Q: A tryptophan sits on a strand of the head decoration protein from Sphingobium yanoikuyae, in a site that also takes in a short helix. That protein is the target, and the binder is a nanobody, numbered sequentially along its chain.

Target: MNDLAPLMTDTIGAWVKPYKRTATGMPIKGDVITYSAHITYAPDMRRSQVPGASSTVLTAPAATVWLVDHPGIVAVGDIFTLPDGSDLKAARTERRSNGINTITKVFLS

Starting nanobody: EVQLVESGGGLVQAGGSLRLSCVASGITLENDLLAWYRQPPGNERDWVATIHETELNYADSVKGRFTVSRDNAKNTLYLQMNSLEPEDTATYYCWDLDEVIWGQGTLVTVSS

The two are predicted to dock like this:
Amino acid sequence: MNDLAPLMTDTIGAWVKPYKRTATGMPIKGDVITYSAHITYAPDMRRSQVPGASSTVLTAPAATVWLVDHPGIVAVGDIFTLPDGSDLKAARTERRSNGINTITKVFLS
Amino acid sequence: EVQLVESGGGLVQAGGSLRLSCVASGITLENDLLAWYRQPPGNERDWVATIHETELNYADSVKGRFTVSRDNAKNTLYLQMNSLEPEDTATYYCWDLDEVIWGQGTLVTVSS
Repeated sequence: MNDLAPLMTDTIGAWVKPYKRTATGMPIKGDVITYSAHITYAPDMRRSQVPGASSTVLTAPAATVWLVDHPGIVAVGDIFTLPDGSDLKAARTERRSNGINTITKVFLS
Repeated sequence: EVQLVESGGGLVQAGGSLRLSCVASGITLENDLLAWYRQPPGNERDWVATIHETELNYADSVKGRFTVSRDNAKNTLYLQMNSLEPEDTATYYCWDLDEVIWGQGTLVTVSS
């Protein structure tokens, strides 16, 4: 029981390191490698139930990504382009294996 | 000990309904990406549905007929299956992707 590909209904783009940077040190988008992934997004009101604060996400990630048998190590600060075109950084990563498949979970902000 | 245990399978006539349960022990389901898979007799495993927090996704073949849900107090994942068809006959498995573990399965047989 090890076919996880059908769960990966999304595509995410990993920016290829090392990044080019502006004179002020901001990363510039270069080559991007796409991977199959599962992505969920934080709802606007998850951290706040008060009207007028619906877009505030105080401690939850903007998106969570699951990658199956991902070939590399995702580090904090790594930049990804999501299907909607937004660019987010890995704030936290987790990796777990059952000896057959390895799942990399990435919390993007 | 960490395990997932599926139940609720059985024999049902086409057009009928069943609710499957997946009870977790040793782990907490609340924040994990959870999935239902099924394996028809003699065929490969098919993805059925996922749930993470409030986001739900379904395979095209079950949309509108199946509903996935989670009861955090009971640490249990559910699959409500309505309008069952003979093609839904399979062993159904629950999966916790974060823990990379799945259960033993429960058999659903849909007769015409």

How are edits judged?

A: Each is compared with the parent, the best design so far. All structures and binding outcomes here are computed, not measured.

Q: The opening round is D98L, in CDR3. Asp98 hydrogen-bonds to the target's Trp66 and forms a salt bridge with its Lys105. What happens?

A: The edit is predicted to be very damaging, and no reliable binding mode emerges. Leucine can make neither polar bond, which probably explains the loss.

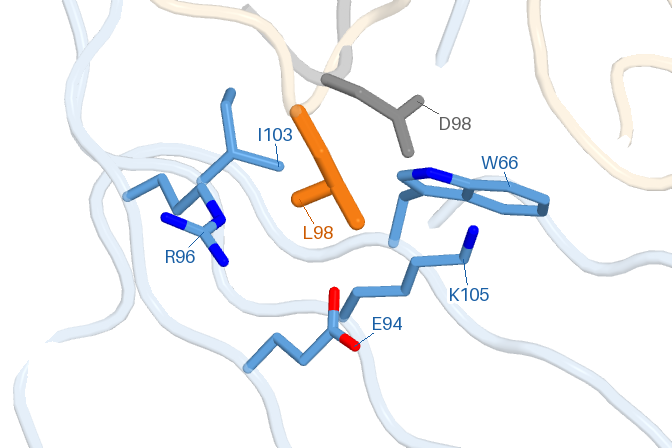
D98L near target Trp66 and Lys105, with the old side chain gray, the new one orange and target residues blue. Here and below, any dashes link polar atoms that lie close in one sampled model; the text goes by what most predictions agree on, which may be fewer bonds.

Q: What about L97Q? Neighboring Leu97 rests against the target's Leu7 and Trp66.

A: It ranks far lower, with its placement uncertain. A polar amide likely suits this greasy patch poorly.

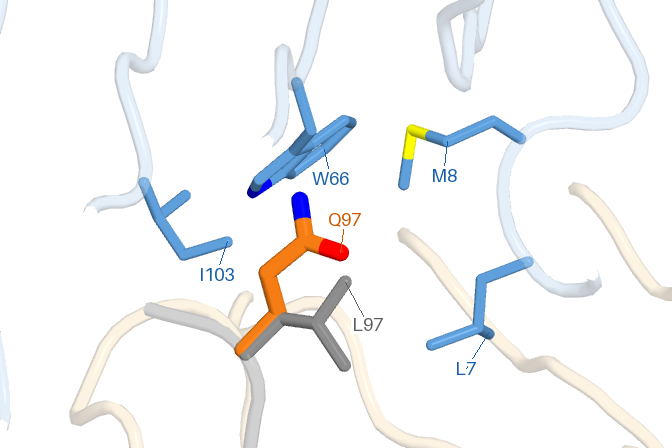
L97Q laid onto the parent's pose, near target Leu7 and Trp66.

Q: In CDR1, Leu33 lies against the target's His38 and Trp66. How does L33S fare?

A: It is expected to be a much weaker binder, without a dependable pose. Serine is presumably too small and polar to cover those rings.

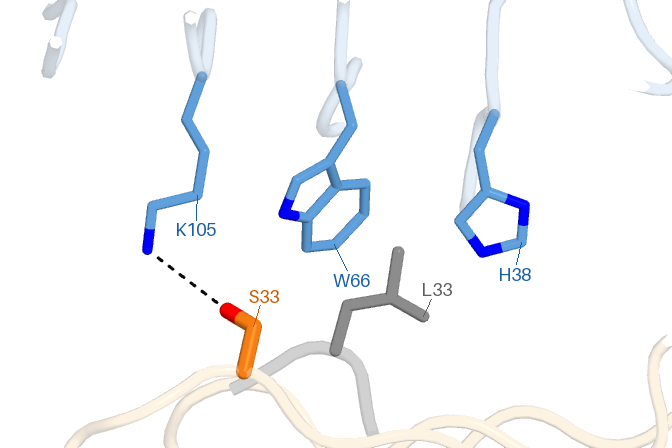
L33S beside target His38 and Trp66.

Q: L33M changes that same leucine, together with T50L in CDR2, where Thr50 touches the target's Leu7 and His38.

A: The pair ranks lower, and the complex cannot be placed with confidence. Both new side chains are hydrophobic, so shape may be the problem, but neither can be blamed individually.

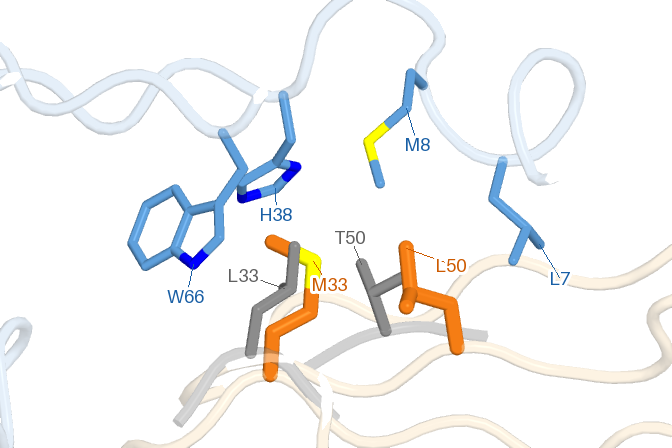
L33M and T50L near target Leu7, His38 and Trp66.

Q: E99Q alters CDR3's Glu99, which forms a salt bridge with the target's Arg96. What follows?

A: It is predicted to strengthen binding and becomes the parent. Gln99 hydrogen-bonds to that arginine and lies against it. A neutral amide may keep a polar link while costing less to pull out of water.

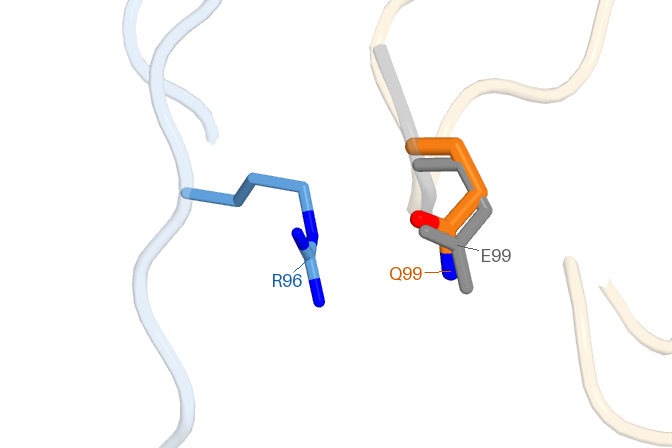
E99Q beside target Arg96.

Q: Next come L33Y and E55L. Leu33 covers the target's His38 and Trp66, while CDR2's Glu55 touches target Thr40 and hydrogen-bonds to the backbone of target Tyr41.

A: Together they are predicted to be severely damaging, leaving no trustworthy pose. Tyrosine may fit badly, or leucine's inability to hydrogen-bond may matter; the causes cannot be separated.

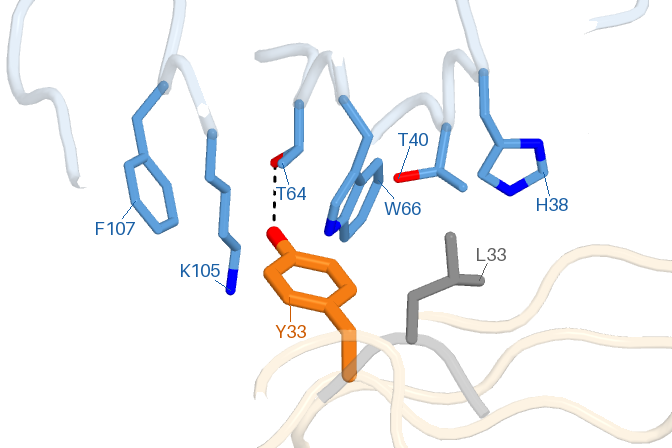
L33Y near target His38, Thr40 and Trp66.

Q: And W95S with L97F? In CDR3, Trp95 touches the target's Leu4, and Leu97 nestles among its Leu4, Leu7, Trp66 and Ile103.

A: This design ranks lower. Ser95 only grazes target Leu4, and Phe97 meets target Met8 in place of the old partners. The binder's Tyr37 also loses its hydrogen bond to the backbone of target Asp3. Either edit could be loosening the fit around the helix.

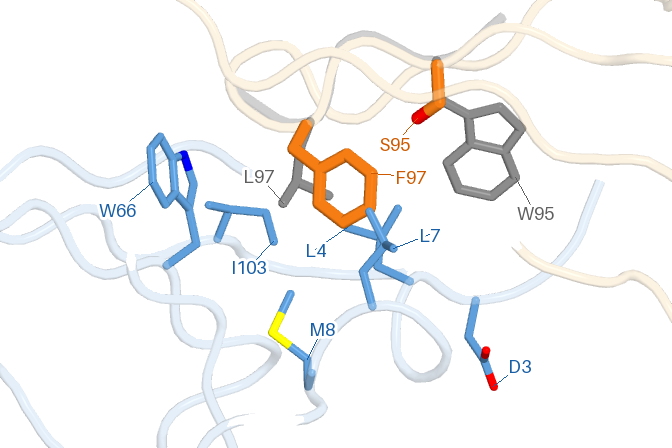
W95S and L97F near target Leu4, Leu7 and Met8.

Q: What does L97H do among those same four partners of Leu97?

A: It is predicted to weaken binding greatly, and no pose is convincing. A flat, polar ring seems a poor substitute in hydrophobic surroundings.

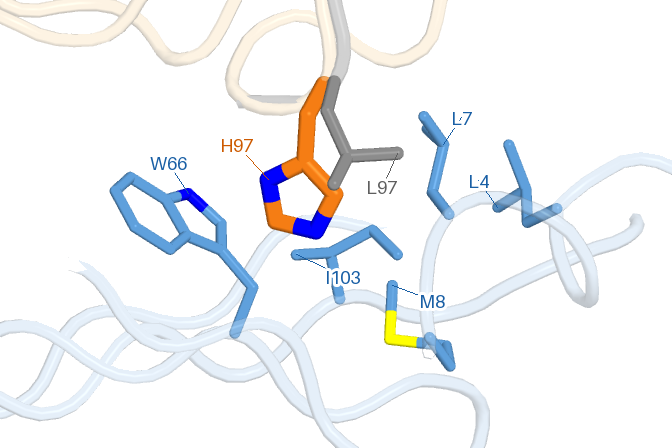
L97H laid onto the parent's pose, near target Leu4, Leu7, Trp66 and Ile103.

Q: N31Y is in CDR1, where Asn31 hydrogen-bonds through its backbone to the target's Lys105.

A: The edit is predicted to be advantageous and carries forward. Tyr31 keeps just that backbone bond, while the binder's Tyr37 loses its hydrogen bond and Leu97 some packing. The contacts do not explain the gain.

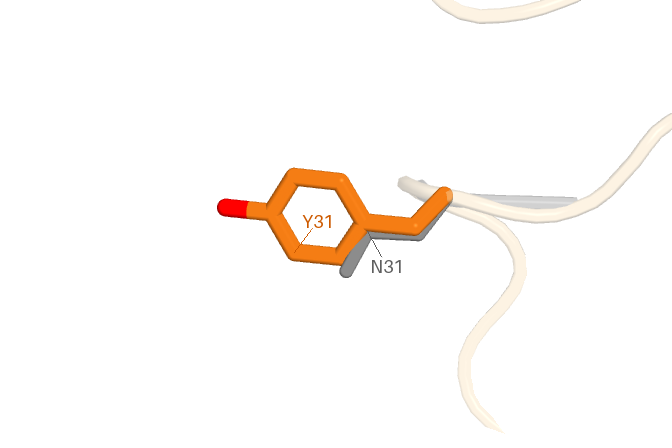
N31Y, with no target residue close enough to draw.

Q: D98E retains the charge of Asp98, which bonds to the target's Trp66 and Lys105 and sits near its Glu94. How does it rank?

A: Far lower, with no credible pose. The extra carbon probably moves the carboxylate off its partners, perhaps toward the target's like-charged glutamate.

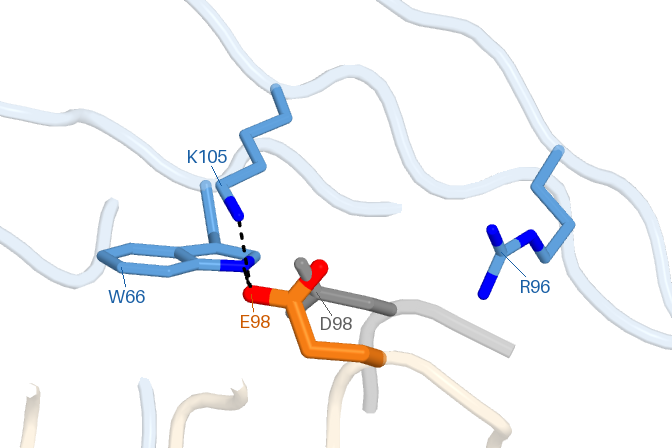
D98E near target Trp66 and Lys105.

Q: What of Y31E, given Tyr31's backbone bond to the target's Lys105?

A: A weaker binder is expected, so tyrosine stays. The backbone bond persists, and the contacts lost with N31Y even return, leaving the drop unexplained.

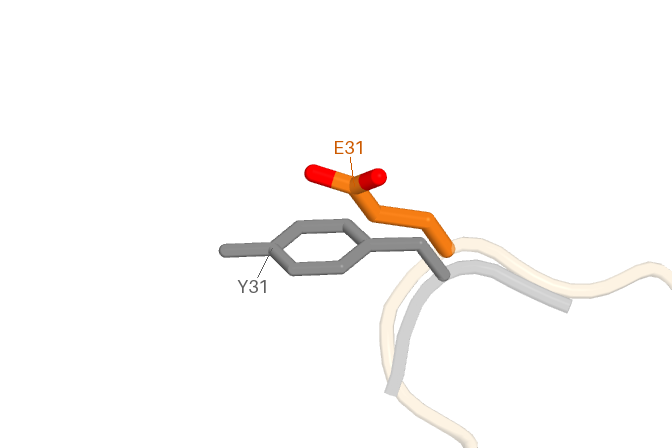
Y31E, with no target residue near enough to show.

Q: Now L33F with W95L. Leu33 contacts the target's His38 and Trp66, and Trp95 its Met1 and Leu4.

A: The combination ranks higher and is the new parent. Phe33 keeps both rings as partners and reaches target Leu7, while Leu95 merely brushes target Leu4 and Leu7. The binder's Tyr37 regains its hydrogen bond, and Glu55 switches to bonding with target His38 and Thr40. Aromatic packing may help, though neither edit is tested alone.

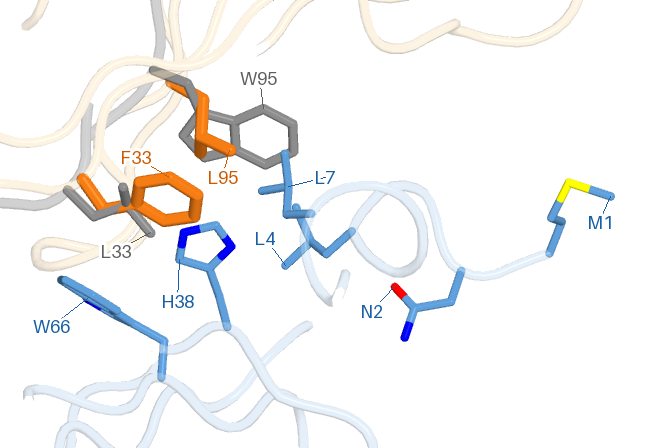
L33F and W95L near target Leu4, Leu7, His38 and Trp66.

Q: How about L97Y, with Leu97 now against the target's Leu7, Trp66 and Ile103?

A: It is expected to be a far weaker binder. Tyr97 hydrogen-bonds to the backbone of target Leu4 and touches its Leu4, Leu7, Met8 and Ile103, but leaves its Trp66. Glu55 also loses its bond to target His38. The ring may shift the whole fit, outweighing the new contacts.

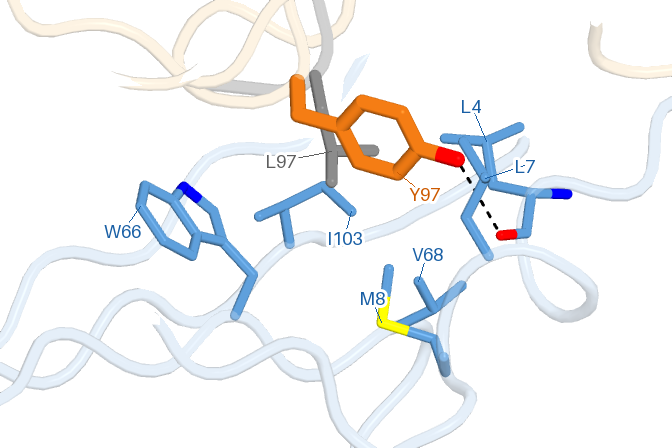
L97Y among target Leu4, Leu7, Met8, Trp66 and Ile103.

Q: E55D comes with Q99R. Glu55 hydrogen-bonds to the target's His38 and Thr40, and Gln99 leans on its Arg96.

A: They are predicted to weaken binding. The shorter Asp55 scarcely reaches target Thr40, and Arg99 puts positive charge beside target Arg96. Either could be responsible.

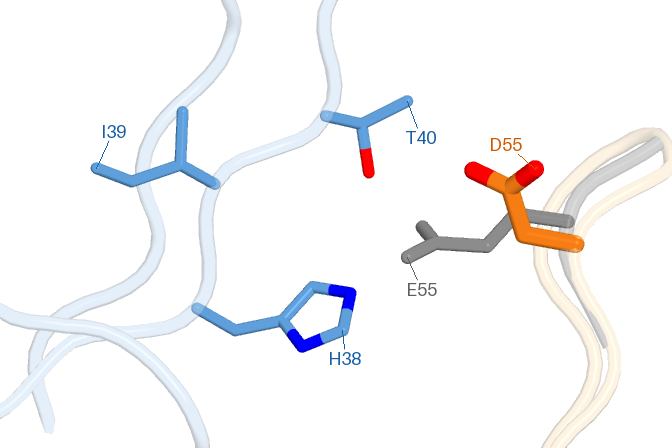
E55D near target His38 and Thr40.

Q: What happens with H52Y? In CDR2, His52 hydrogen-bonds to the target's Thr40 and rests on it and on target Trp66.

A: It ranks higher and is kept. Tyr52 touches both without the hydrogen bond, so its larger ring may cover them better. The binder's Arg45 also gains a salt bridge to target Asp3, and Gln99 regains its hydrogen bond to target Arg96.

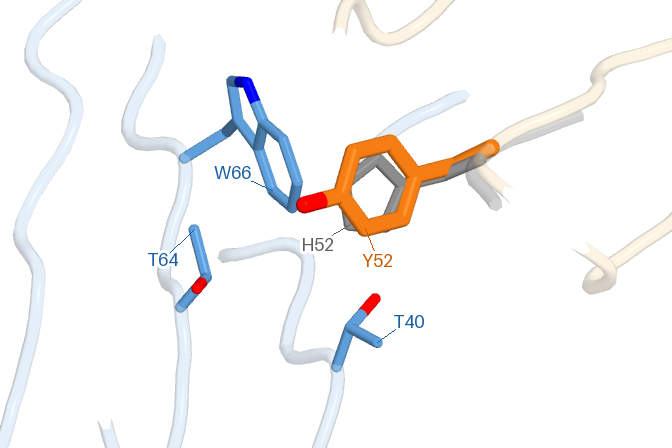
H52Y beside target Thr40 and Trp66.

Q: And L97W, where Leu97 meets the target's Leu4, Leu7, Trp66 and Ile103?

A: It is predicted to be highly damaging, with the pose left unresolved. Tryptophan is probably too bulky for the space.

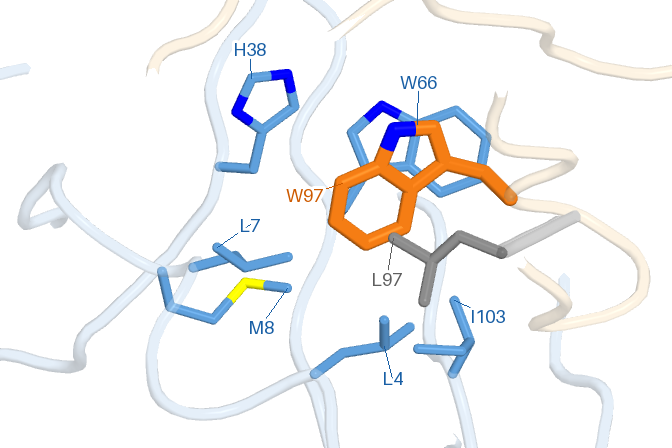
L97W near target Leu4, Leu7, Trp66 and Ile103.

Q: Which design is best overall?

A: The one carrying N31Y, L33F, H52Y, W95L and E99Q. It ranks far higher than the start, with a confidently predicted interface.

Final nanobody: EVQLVESGGGLVQAGGSLRLSCVASGITLEYDFLAWYRQPPGNERDWVATIYETELNYADSVKGRFTVSRDNAKNTLYLQMNSLEPEDTATYYCLDLDQVIWGQGTLVTVSS

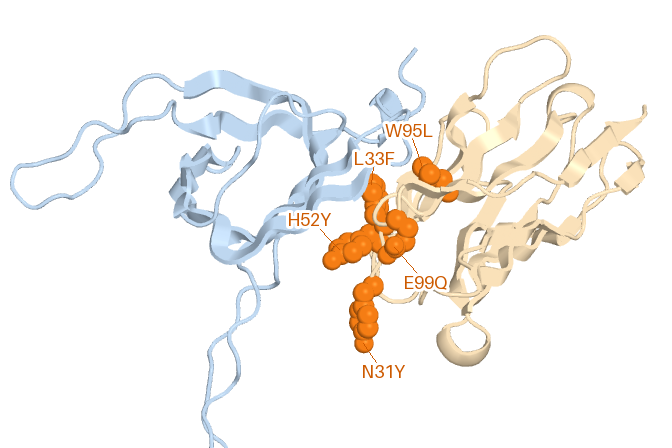
The final complex, target pale blue and binder pale orange, with changed side chains as orange spheres.

Q: What does this target want from a binder?

A: The predictions favor surrounding its Trp66 with the binder's Phe33, Tyr52, Leu97 and Asp98. Position 97 wants leucine's compact hydrophobic shape, and position 98 a short acid that also pairs with target Lys105. They favor neutral Gln99 beside target Arg96 and, for unclear reasons, Tyr31. Glu55 reaches target His38 and Thr40, though it is never edited alone. Untested support comes from the binder's Tyr37, Arg45, Trp47 and Trp102 along the target's N-terminal stretch, and Val100 against target Asn98 and Ile103. The predictions argue against rings or polar groups at binder position 97, a longer or nonpolar side chain at 98, serine at 33 and glutamate at 31.